Changing a minibinder against the bacterial phosphatase KdsC

The target is the bacterial 3-deoxy-D-manno-octulosonate 8-phosphate phosphatase KdsC.

Target sequence: MNYDIKKIKLVATDADGVLTDGKIFYGENGRQCKNFSVKDGMAFKMLKAAGLKSIIISGKKTGILEKRVSDIDVDFVFENTEDKMKVLKHLCKRYKINMEEVCYMGDDILDIPVLESVGFSVAPRDACEDVKNIVKYVVSKNSGKDAFRECVEIIIKSQGKWKKILEDCLQF

Starting binder sequence: MKEYRIKKPTVYREGNIVVLTIRFPNGKKMTIIIDASDDDEAYDIVFKIIDEIERILKELNEKS

Structure prediction before any mutation:
């Protein structure tokens, strides 16, 4: 690997097309439903236990994401965000880290500027080809089906922290 | 050492309106609405508000 995953201190992700499968189910009365992975939810807790910051940056605002946020241990959420690069740069300043210490997981061409700027860029298996061609790593799982969890496990294991996370989660 | 931090701050923007929602350690929420002309101002104000609230929470806990 030509990139240093051990440097990662902050993990940021899009919601739609990473934490969800990017599909919209329309019910009667115009309500929308989205699927989230339970294993992705645990991945936020693993990041916290490993001392890493977790961020969700969404281009949209929905009550569905707000409900999901209540169930997970995410550190910061940005919704209805057009300029994700600006968010990441401000977070880097706040946390006193560099962009090469940031992991970003995204799935579509609008994410390319961010994906090209972070130290560890990651895409789900089902991301569009233009994104997969420019990221440093493509996980084996699809969006909304544990792709984010796989990314988190790779980072934590590469940092030698996996045994500690298992111990903390099992409370021996 | 007990952490005196707000939880899960959430920021969204709609034009010049910036909405910051924060959760306190006791589970209660606060929503703050800010007028900001651009993203730099918005995030600078949001982070300063968060820092000040956390400073106040730490001071209040140290006096008890």
């Amino acid at each position: 690997m030509n990139y240093d995953i051990k440097k990662i201190k902050l993990v940021a992700t899009d919601a739609d097309g990473v934490l969800t499968d990017g599909k919209i189910f329309y019910g009667e009365n115009g309500r929308q439903c989205k699927n989230f992975s339970v294993k992705d939810g645990m991945a936020f807790k693993m990041l916290k236990a490993a001392g890493l910051k977790s961020i969700i940056i969404s281009g949209k605002k929905t009550g569905i994401l707000e409900k999901r946020v209540s169930d997970i241990d995410v550190d910061f959420v940005f919704e209805n965000t057009e300029d994700k690069m600006k968010v990441l740069k401000h977070l880097c300043k706040r946390y006193k880290i560099n962009m090469e210490e940031v992991c970003y997981m995204g799935d579509d061409i609008l994410d390319i500027p961010v994906l090209e700027s972070v130290g560890f860029s990651v895409a789900p298996r089902d991301a569009c080809e233009d994104v997969k061609n420019i990221v440093k790593y493509v996980v084996s799982k699809n969006s909304g089906k544990d792709a984010f969890r796989e990314c988190v496990e790779i980072i934590i294991k590469s940092q030698g922290k996996w045994k500690k996370i298992l111990e903390d989660c099992l409370q021996f | 050492m007990k952490e005196y931090r707000i939880k899960k701050p959430t920021v969204y923007r709609e034009g010049n309106i910036v909405v910051l929602t924060i959760r306190f350690p006791n589970g209660k929420k606060m929503t703050i609405i800010i007028d900001a002309s651009d993203d730099d101002e918005a995030y600078d104000i949001v982070f300063k508000i968060i820092d000040e609230i956390e400073r106040i929470l730490k001071e209040l806990n140290e006096k008890s």

All structures and effects on binding described here were computed, and none was measured.

The first mutant, V11R, was expected to reduce affinity greatly relative to the starting design. Val11, in the binder's first strand, had packed against the target's Phe76 and Phe78 and formed backbone hydrogen bonds with its Val77 and Glu79. With arginine there, no reliable binding pose emerged. A long, charged side chain probably suited this aromatic surface poorly.

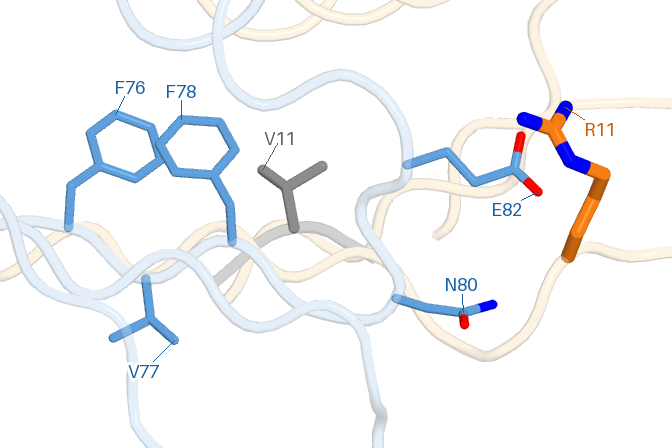
V11R, with the mutant laid onto the earlier design's pose, showing the old side chain in gray, the new one in orange and the target's Phe76, Val77, Phe78, Asn80 and Glu82 in blue. Throughout, dashed lines are the polar contacts of just the one model drawn; some don't hold up in repeat predictions, and the text doesn't count them.

Combining T10M and R13N on the same strand was expected to reduce affinity. Thr10 had rested on the target's Val77 and Glu79, and methionine reached further, adding Glu66 and Val69. The binder's Asn13 kept the backbone hydrogen bond to target Asn80. Elsewhere, binder Asp40 lost its salt bridge to target Lys86, while binder Glu54 gained one to target Arg94. Neither change could be blamed individually.

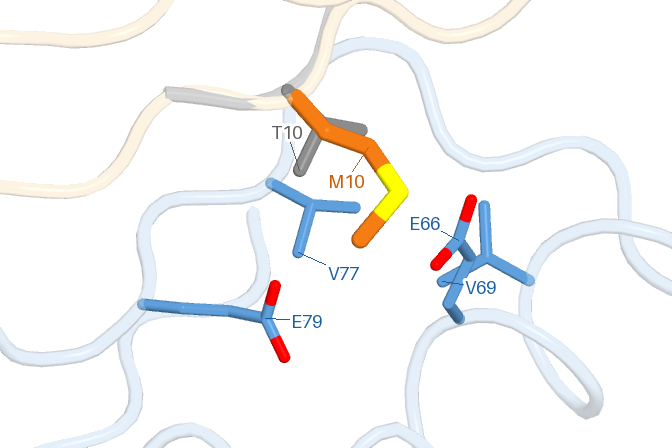
T10M near the target's Glu66, Val69, Val77 and Glu79.

T10V was expected to leave affinity about the same. Valine has nearly the shape of threonine, and it packed against the same target residues, Val77 and Glu79. The threonine hydroxyl thus appeared dispensable.

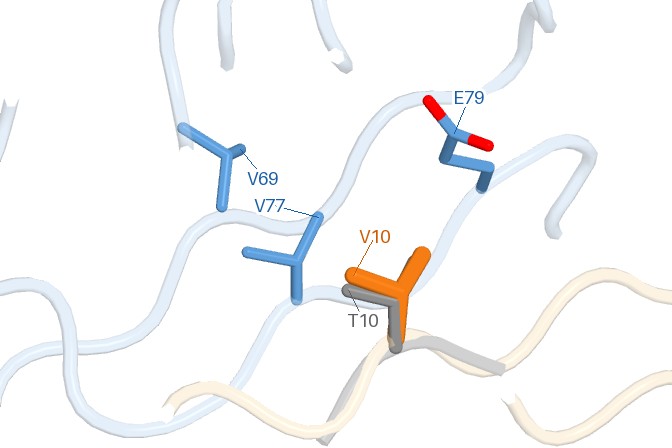
T10V near the target's Val69, Val77 and Glu79.

For T10W with Y12N, a large reduction in affinity was expected. The binder's Trp10 spread onto the target's Leu65, Glu66 and Val69, still touched Val77 and hydrogen-bonded to Glu79. Its Asn12 kept the tyrosine's contacts with target Lys61 and Glu79 but lost Asn80, and its Lys8 no longer packed on target Val69. The bulky indole may have crowded the strand, although the asparagine could also have been responsible. Touching more of the target did not ensure a better prediction.

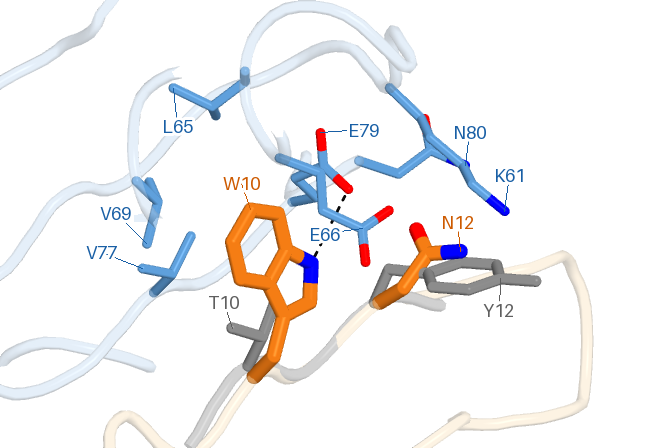
T10W and Y12N near the target's Lys61, Leu65, Glu66, Val69, Val77, Glu79 and Asn80.

The mutant carrying P9V and Y12V was expected to enhance affinity, and it became the current lead. The binder's Pro9 had packed on target Phe76 and formed a backbone hydrogen bond with target Val77. Valine kept both interactions and added a backbone bond to target Asp75, plausibly because it has the amide hydrogen that proline lacks. The binder's Val12 stayed against target Lys61 and Glu79 but gave up Asn80. Salt bridges also appeared from binder Glu14 to target Lys61 and from binder Glu54 to target Arg94, though both had been present in the preceding mutant too. Valine favors strands, so either change or both may have helped the binder pair with the target's strand.

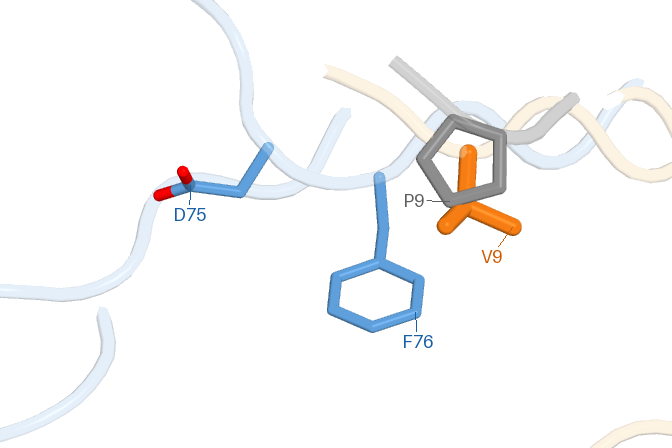
P9V near the target's Asp75 and Phe76.

D39I, in the binder's first helix, was expected to reduce affinity compared with the current lead. Asp39 had sat close to the like-charged target Asp83, whereas isoleucine made no lasting contact with the target. Binder Arg13 gained a salt bridge to target Glu82, and binder Phe47 lost contact with target Phe76. Removing an apparent repulsion did not help, and the contacts offered no clear reason.

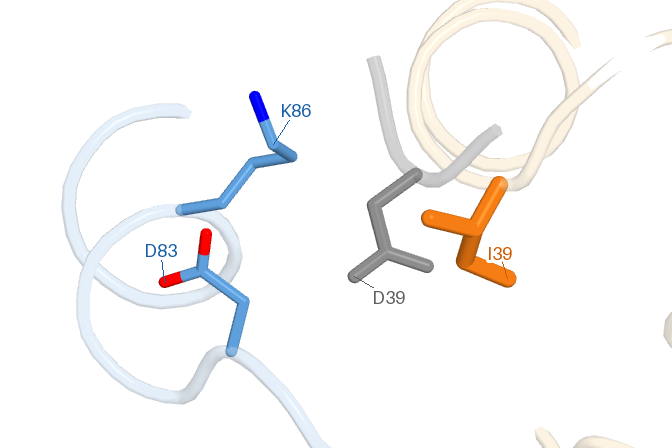
D39I near the target's Asp83 and Lys86.

Together, V11D and R13M were expected to reduce affinity sharply. The binder's Val11 had packed on target Phe78 and bonded through its backbone to target Val77 and Glu79, while its Arg13 had made backbone bonds to target Glu79 and Asn80. Neither replacement stayed in contact with the target. Aspartate is charged and a poor strand former, making it a likely cause in light of V11R, though the methionine may have contributed.

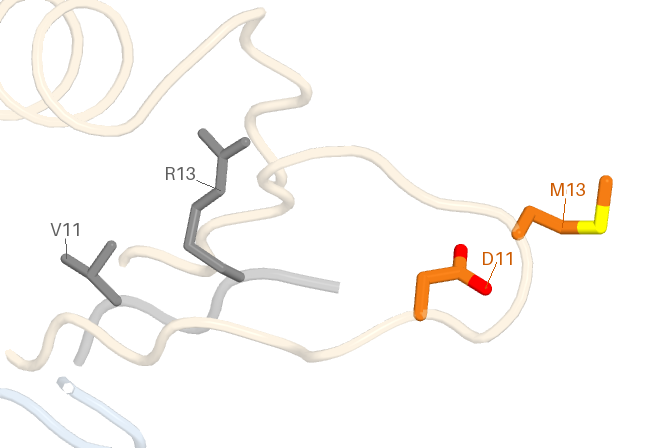
V11D and R13M, with the old binder laid onto the new pose and no target residue close enough to be drawn.

Little difference in affinity was expected from V12Y with D51S. The restored tyrosine touched target Lys61 but not Glu79, and the neighboring binder residues Arg13 and Glu14 lost their bonds to target Glu79 and Lys61, respectively. In the helix, serine replaced the salt bridge from Asp51 to target Arg94 with a hydrogen bond and packing, while binder Glu54 picked up target Tyr95. Losses along the strand may have offset gains along the helix. The current lead was kept.

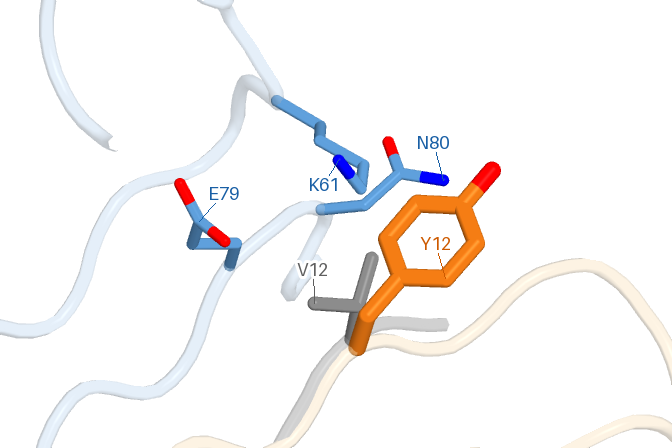
V12Y near the target's Lys61, Glu79 and Asn80.

T10I was expected to enhance affinity and was carried into the current lead. Like the threonine before it, isoleucine packed on target Val77. The only other difference was that binder Asp39 no longer lay close to target Asp83, so the contacts did not fully explain the gain. Isoleucine is branched near the backbone, which suits a strand, and its extra carbon may have covered Val77 better than valine had, although valine was tested in an earlier background.

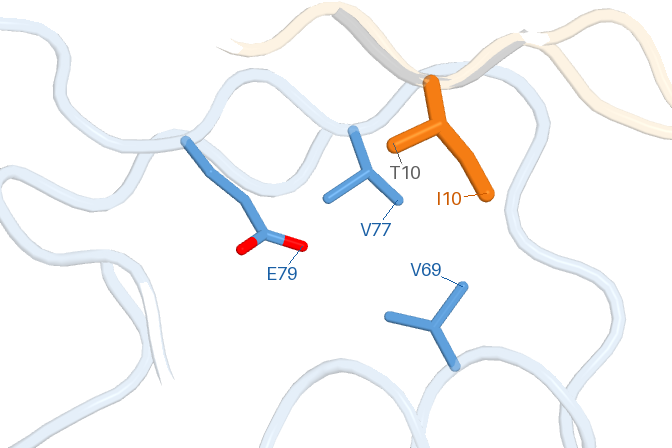
T10I near the target's Val69, Val77 and Glu79.

A reduction in affinity was expected for D40S. In the binder's helix, Asp40 had formed a salt bridge with target Lys86 and a hydrogen bond with target His90. Serine still touched Lys86 but made neither bond, suggesting that this site needed the charge and reach of the carboxylate.

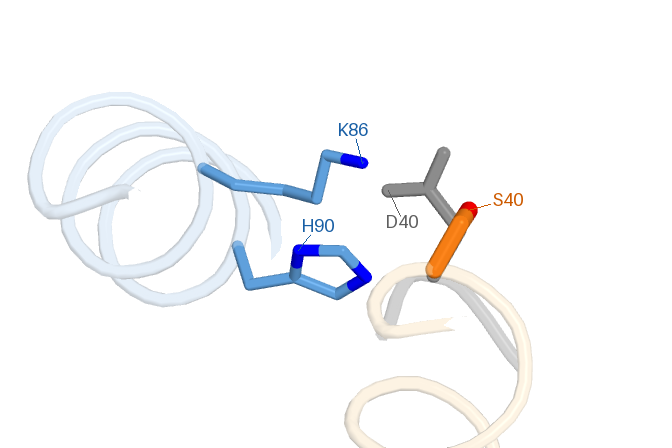
D40S near the target's Lys86 and His90.

Y43N was expected to reduce affinity substantially. The ring of the binder's Tyr43 had packed among the target's Phe78, Lys86, Val87 and His90, whereas asparagine reached only His90. The binder's Asp40 also lost its hydrogen bond to that histidine, and its Phe47 came away from target Phe76. The small polar side chain probably left a gap where the helix had been anchored.

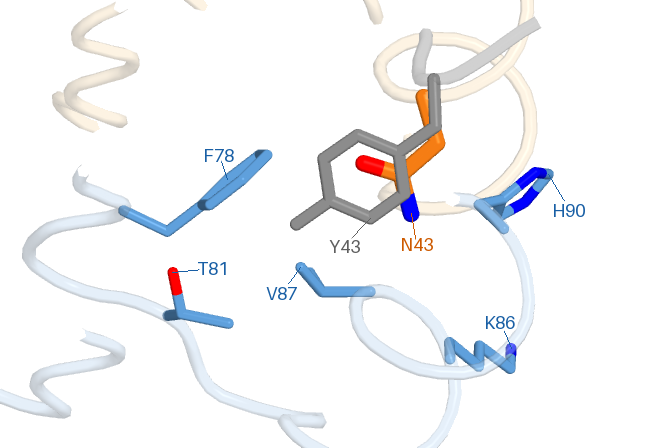
Y43N near the target's Phe78, Thr81, Lys86, Val87 and His90.

With K8M, affinity was expected to stay much as it was. Lys8, early in the binder's first strand, had hydrogen-bonded to the backbone of target Val69 and Ile72 and packed against Val69 and Val74. Methionine preserved only the packing. The lysine's bonds may have been worth little once the cost of shedding water from its charge was paid.

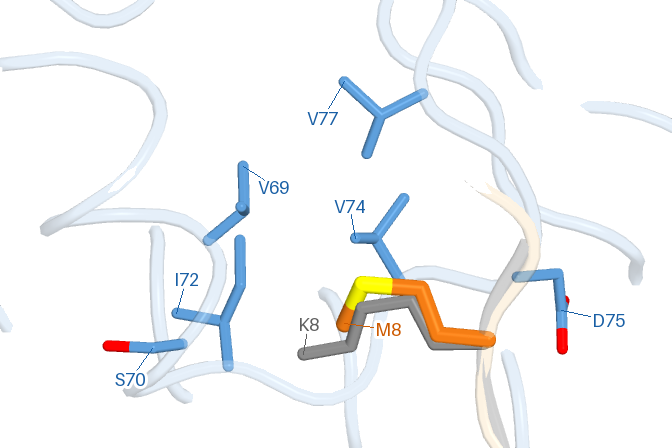
K8M near the target's Val69, Ser70, Ile72, Val74, Asp75 and Val77.

D51A was expected to enhance affinity, and this mutant took over as the current lead. The binder's Asp51 had formed a salt bridge with target Arg94, and alanine packed against that arginine instead. One helical turn along, binder Glu54 gained a hydrogen bond and packing with target Tyr95, as it had in the mutant containing Ser51. A small side chain may have let the helix settle closer, and alanine also favors helices. With Glu54 already paired to Arg94, the aspartate's charge may have been redundant.

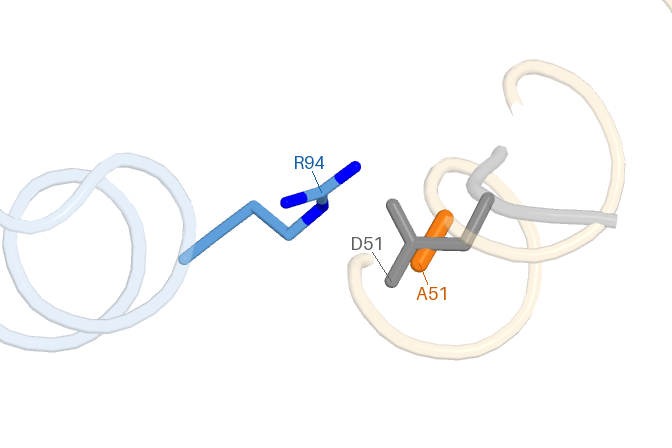
D51A near the target's Arg94.

The mutant D39S was expected to reduce affinity. The binder's Asp39 now only grazed target Asp83 and Lys86, and serine only grazed Lys86. Such faint contacts did not account for the result. Since isoleucine had also fared worse here, the aspartate may have supported the binder's own helix or offered a long-range attraction to Lys86.

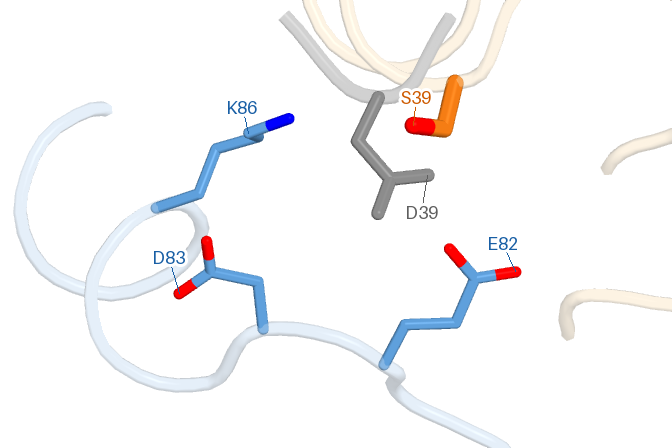
D39S near the target's Glu82, Asp83 and Lys86.

Pairing E3P with K8R was expected to have no appreciable effect on affinity. Binder position 3 lay in a loop and made no persistent target contact as either residue. Arginine at position 8 kept the hydrogen bonds to the backbone of target Val69 and Ile72, and exchanged packing on Val74 for a bond to its backbone. The extra bond brought no evident benefit, and neither change was retained.

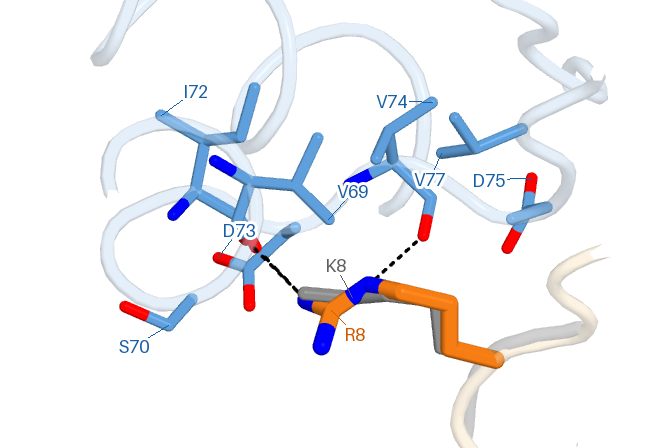
K8R near the target's Val69, Ser70, Ile72, Asp73, Val74, Asp75 and Val77.

F47M was expected to leave affinity essentially unchanged. Phe47, in the binder's helix, had packed on the target's Phe78, His90, Leu91 and Arg94. Methionine lost Phe78 but held the others, so a flexible nonpolar side chain seemed able to stand in for the ring.

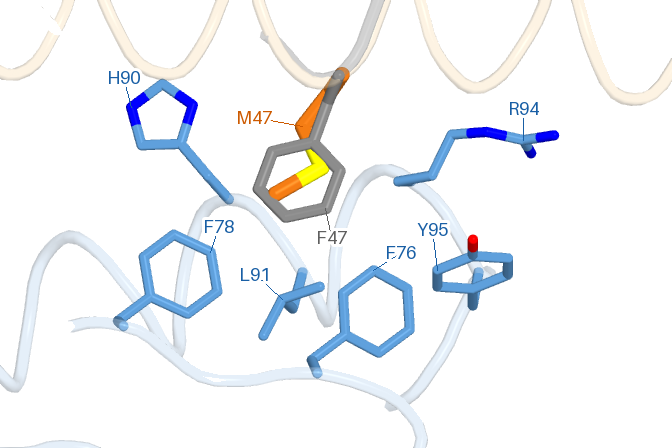
F47M near the target's Phe76, Phe78, His90, Leu91, Arg94 and Tyr95.

When K8R and F47M were combined, the expected affinity again matched that of the current lead. The binder's Arg8 bonded to the backbone of target Val69, Ile72 and Val74, and its Met47 packed on target His90, Leu91 and Arg94 without reaching Phe78. Each behaved as before, with no sign that they reinforced one another.

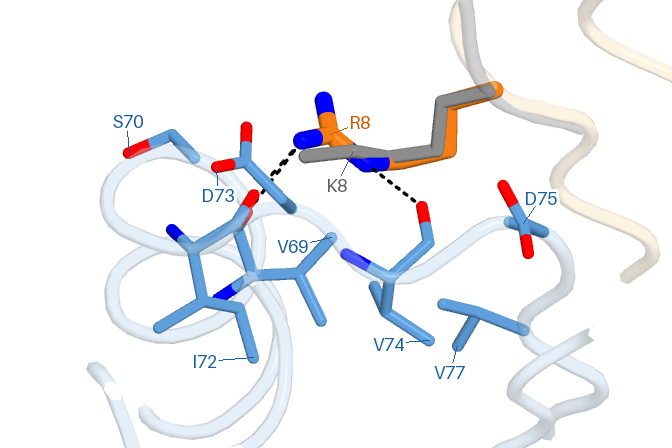
K8R near the target's Val69, Ser70, Ile72, Asp73, Val74, Asp75 and Val77.

A51N was expected to reduce affinity. Asparagine hydrogen-bonded to target Arg94, where alanine had simply packed, but binder Glu54 lost both its hydrogen bond and its packing with target Tyr95. That contact had been present with alanine or serine at position 51 and absent with aspartate or asparagine. The pattern suggested that small size mattered more here than a polar bond to the arginine.

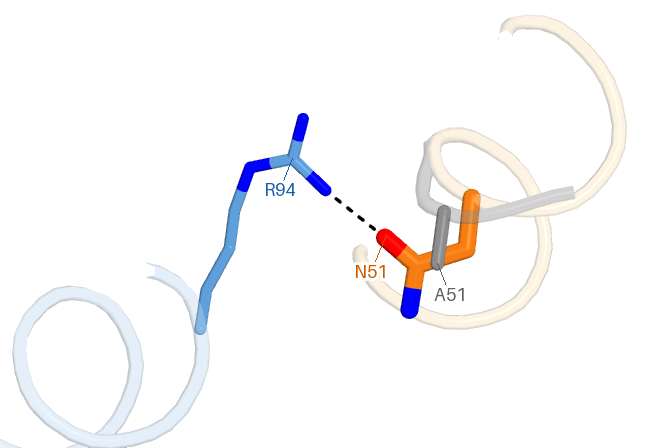
A51N near the target's Arg94.

For F47Y, the expected result was a steep reduction in affinity. Tyrosine touched the same target residues as phenylalanine, namely Phe78, His90, Leu91 and Arg94, while binder Glu54 stopped packing on target Tyr95. This modest shift did not by itself explain so large an effect. Because methionine had been tolerated, a plausible inference was that the added hydroxyl was crowded or buried without a hydrogen-bonding partner.

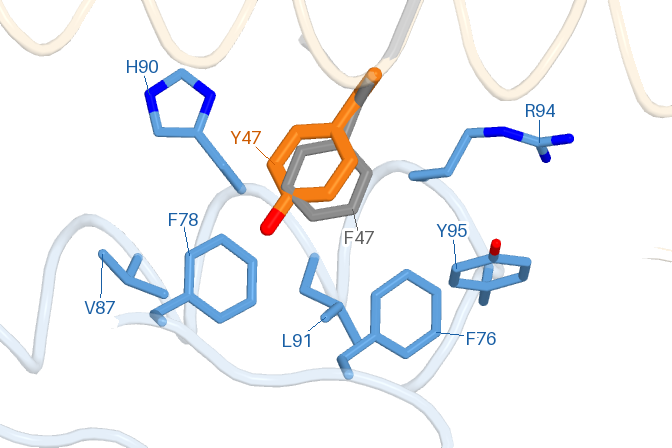
F47Y near the target's Phe76, Phe78, Val87, His90, Leu91, Arg94 and Tyr95.

The best design overall carried P9V, T10I, Y12V and D51A. Its interface was predicted with confidence, and it was expected to have much higher affinity than the starting design.

Final binder sequence: MKEYRIKKVIVVREGNIVVLTIRFPNGKKMTIIIDASDDDEAYDIVFKIIAEIERILKELNEKS

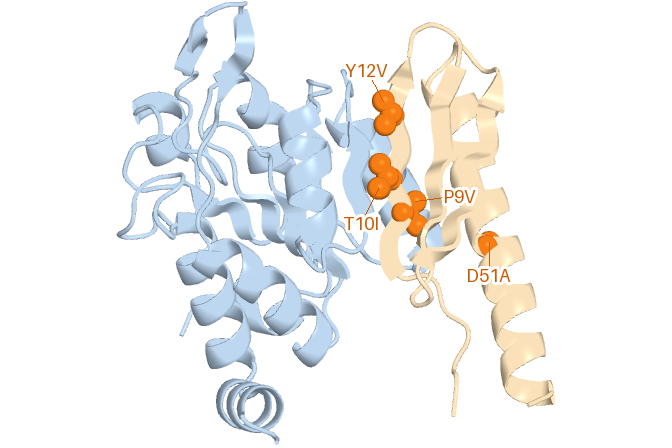
The whole final complex, with the target in pale blue, the binder in pale orange and the side chains that differ from the start as orange spheres.

Against this target, the predictions favored a binder strand that paired backbone to backbone with the target from Asp75 to Asn80. Branched nonpolar residues suited binder positions 9 to 12: valine at 9 against target Phe76, isoleucine at 10 against Val77, valine at 11 against Phe78, and valine at 12 against Lys61 and Glu79. The valines at 9 and 12 were introduced together, so their separate worth remained uncertain. Binder Arg13 continued the pairing and Glu14 formed a salt bridge with target Lys61, while position 8 accepted lysine, arginine or methionine.

Along the binder's helix, the predictions favored aspartate at 40 for target Lys86 and His90, tyrosine at 43 against target Phe78 and Val87, and phenylalanine or methionine at 47 against target His90, Leu91 and Arg94. They also favored a small alanine at 51, which went with binder Glu54 engaging both target Arg94 and Tyr95. Aspartate was preferred at binder position 39 despite its faint contacts.

The predictions argued against a charge at binder position 11, a small polar residue at 43, a hydroxyl on the ring at 47, and aspartate or asparagine at 51. Methionine and tryptophan at 10 were also doubtful choices, though each was tried only alongside another change.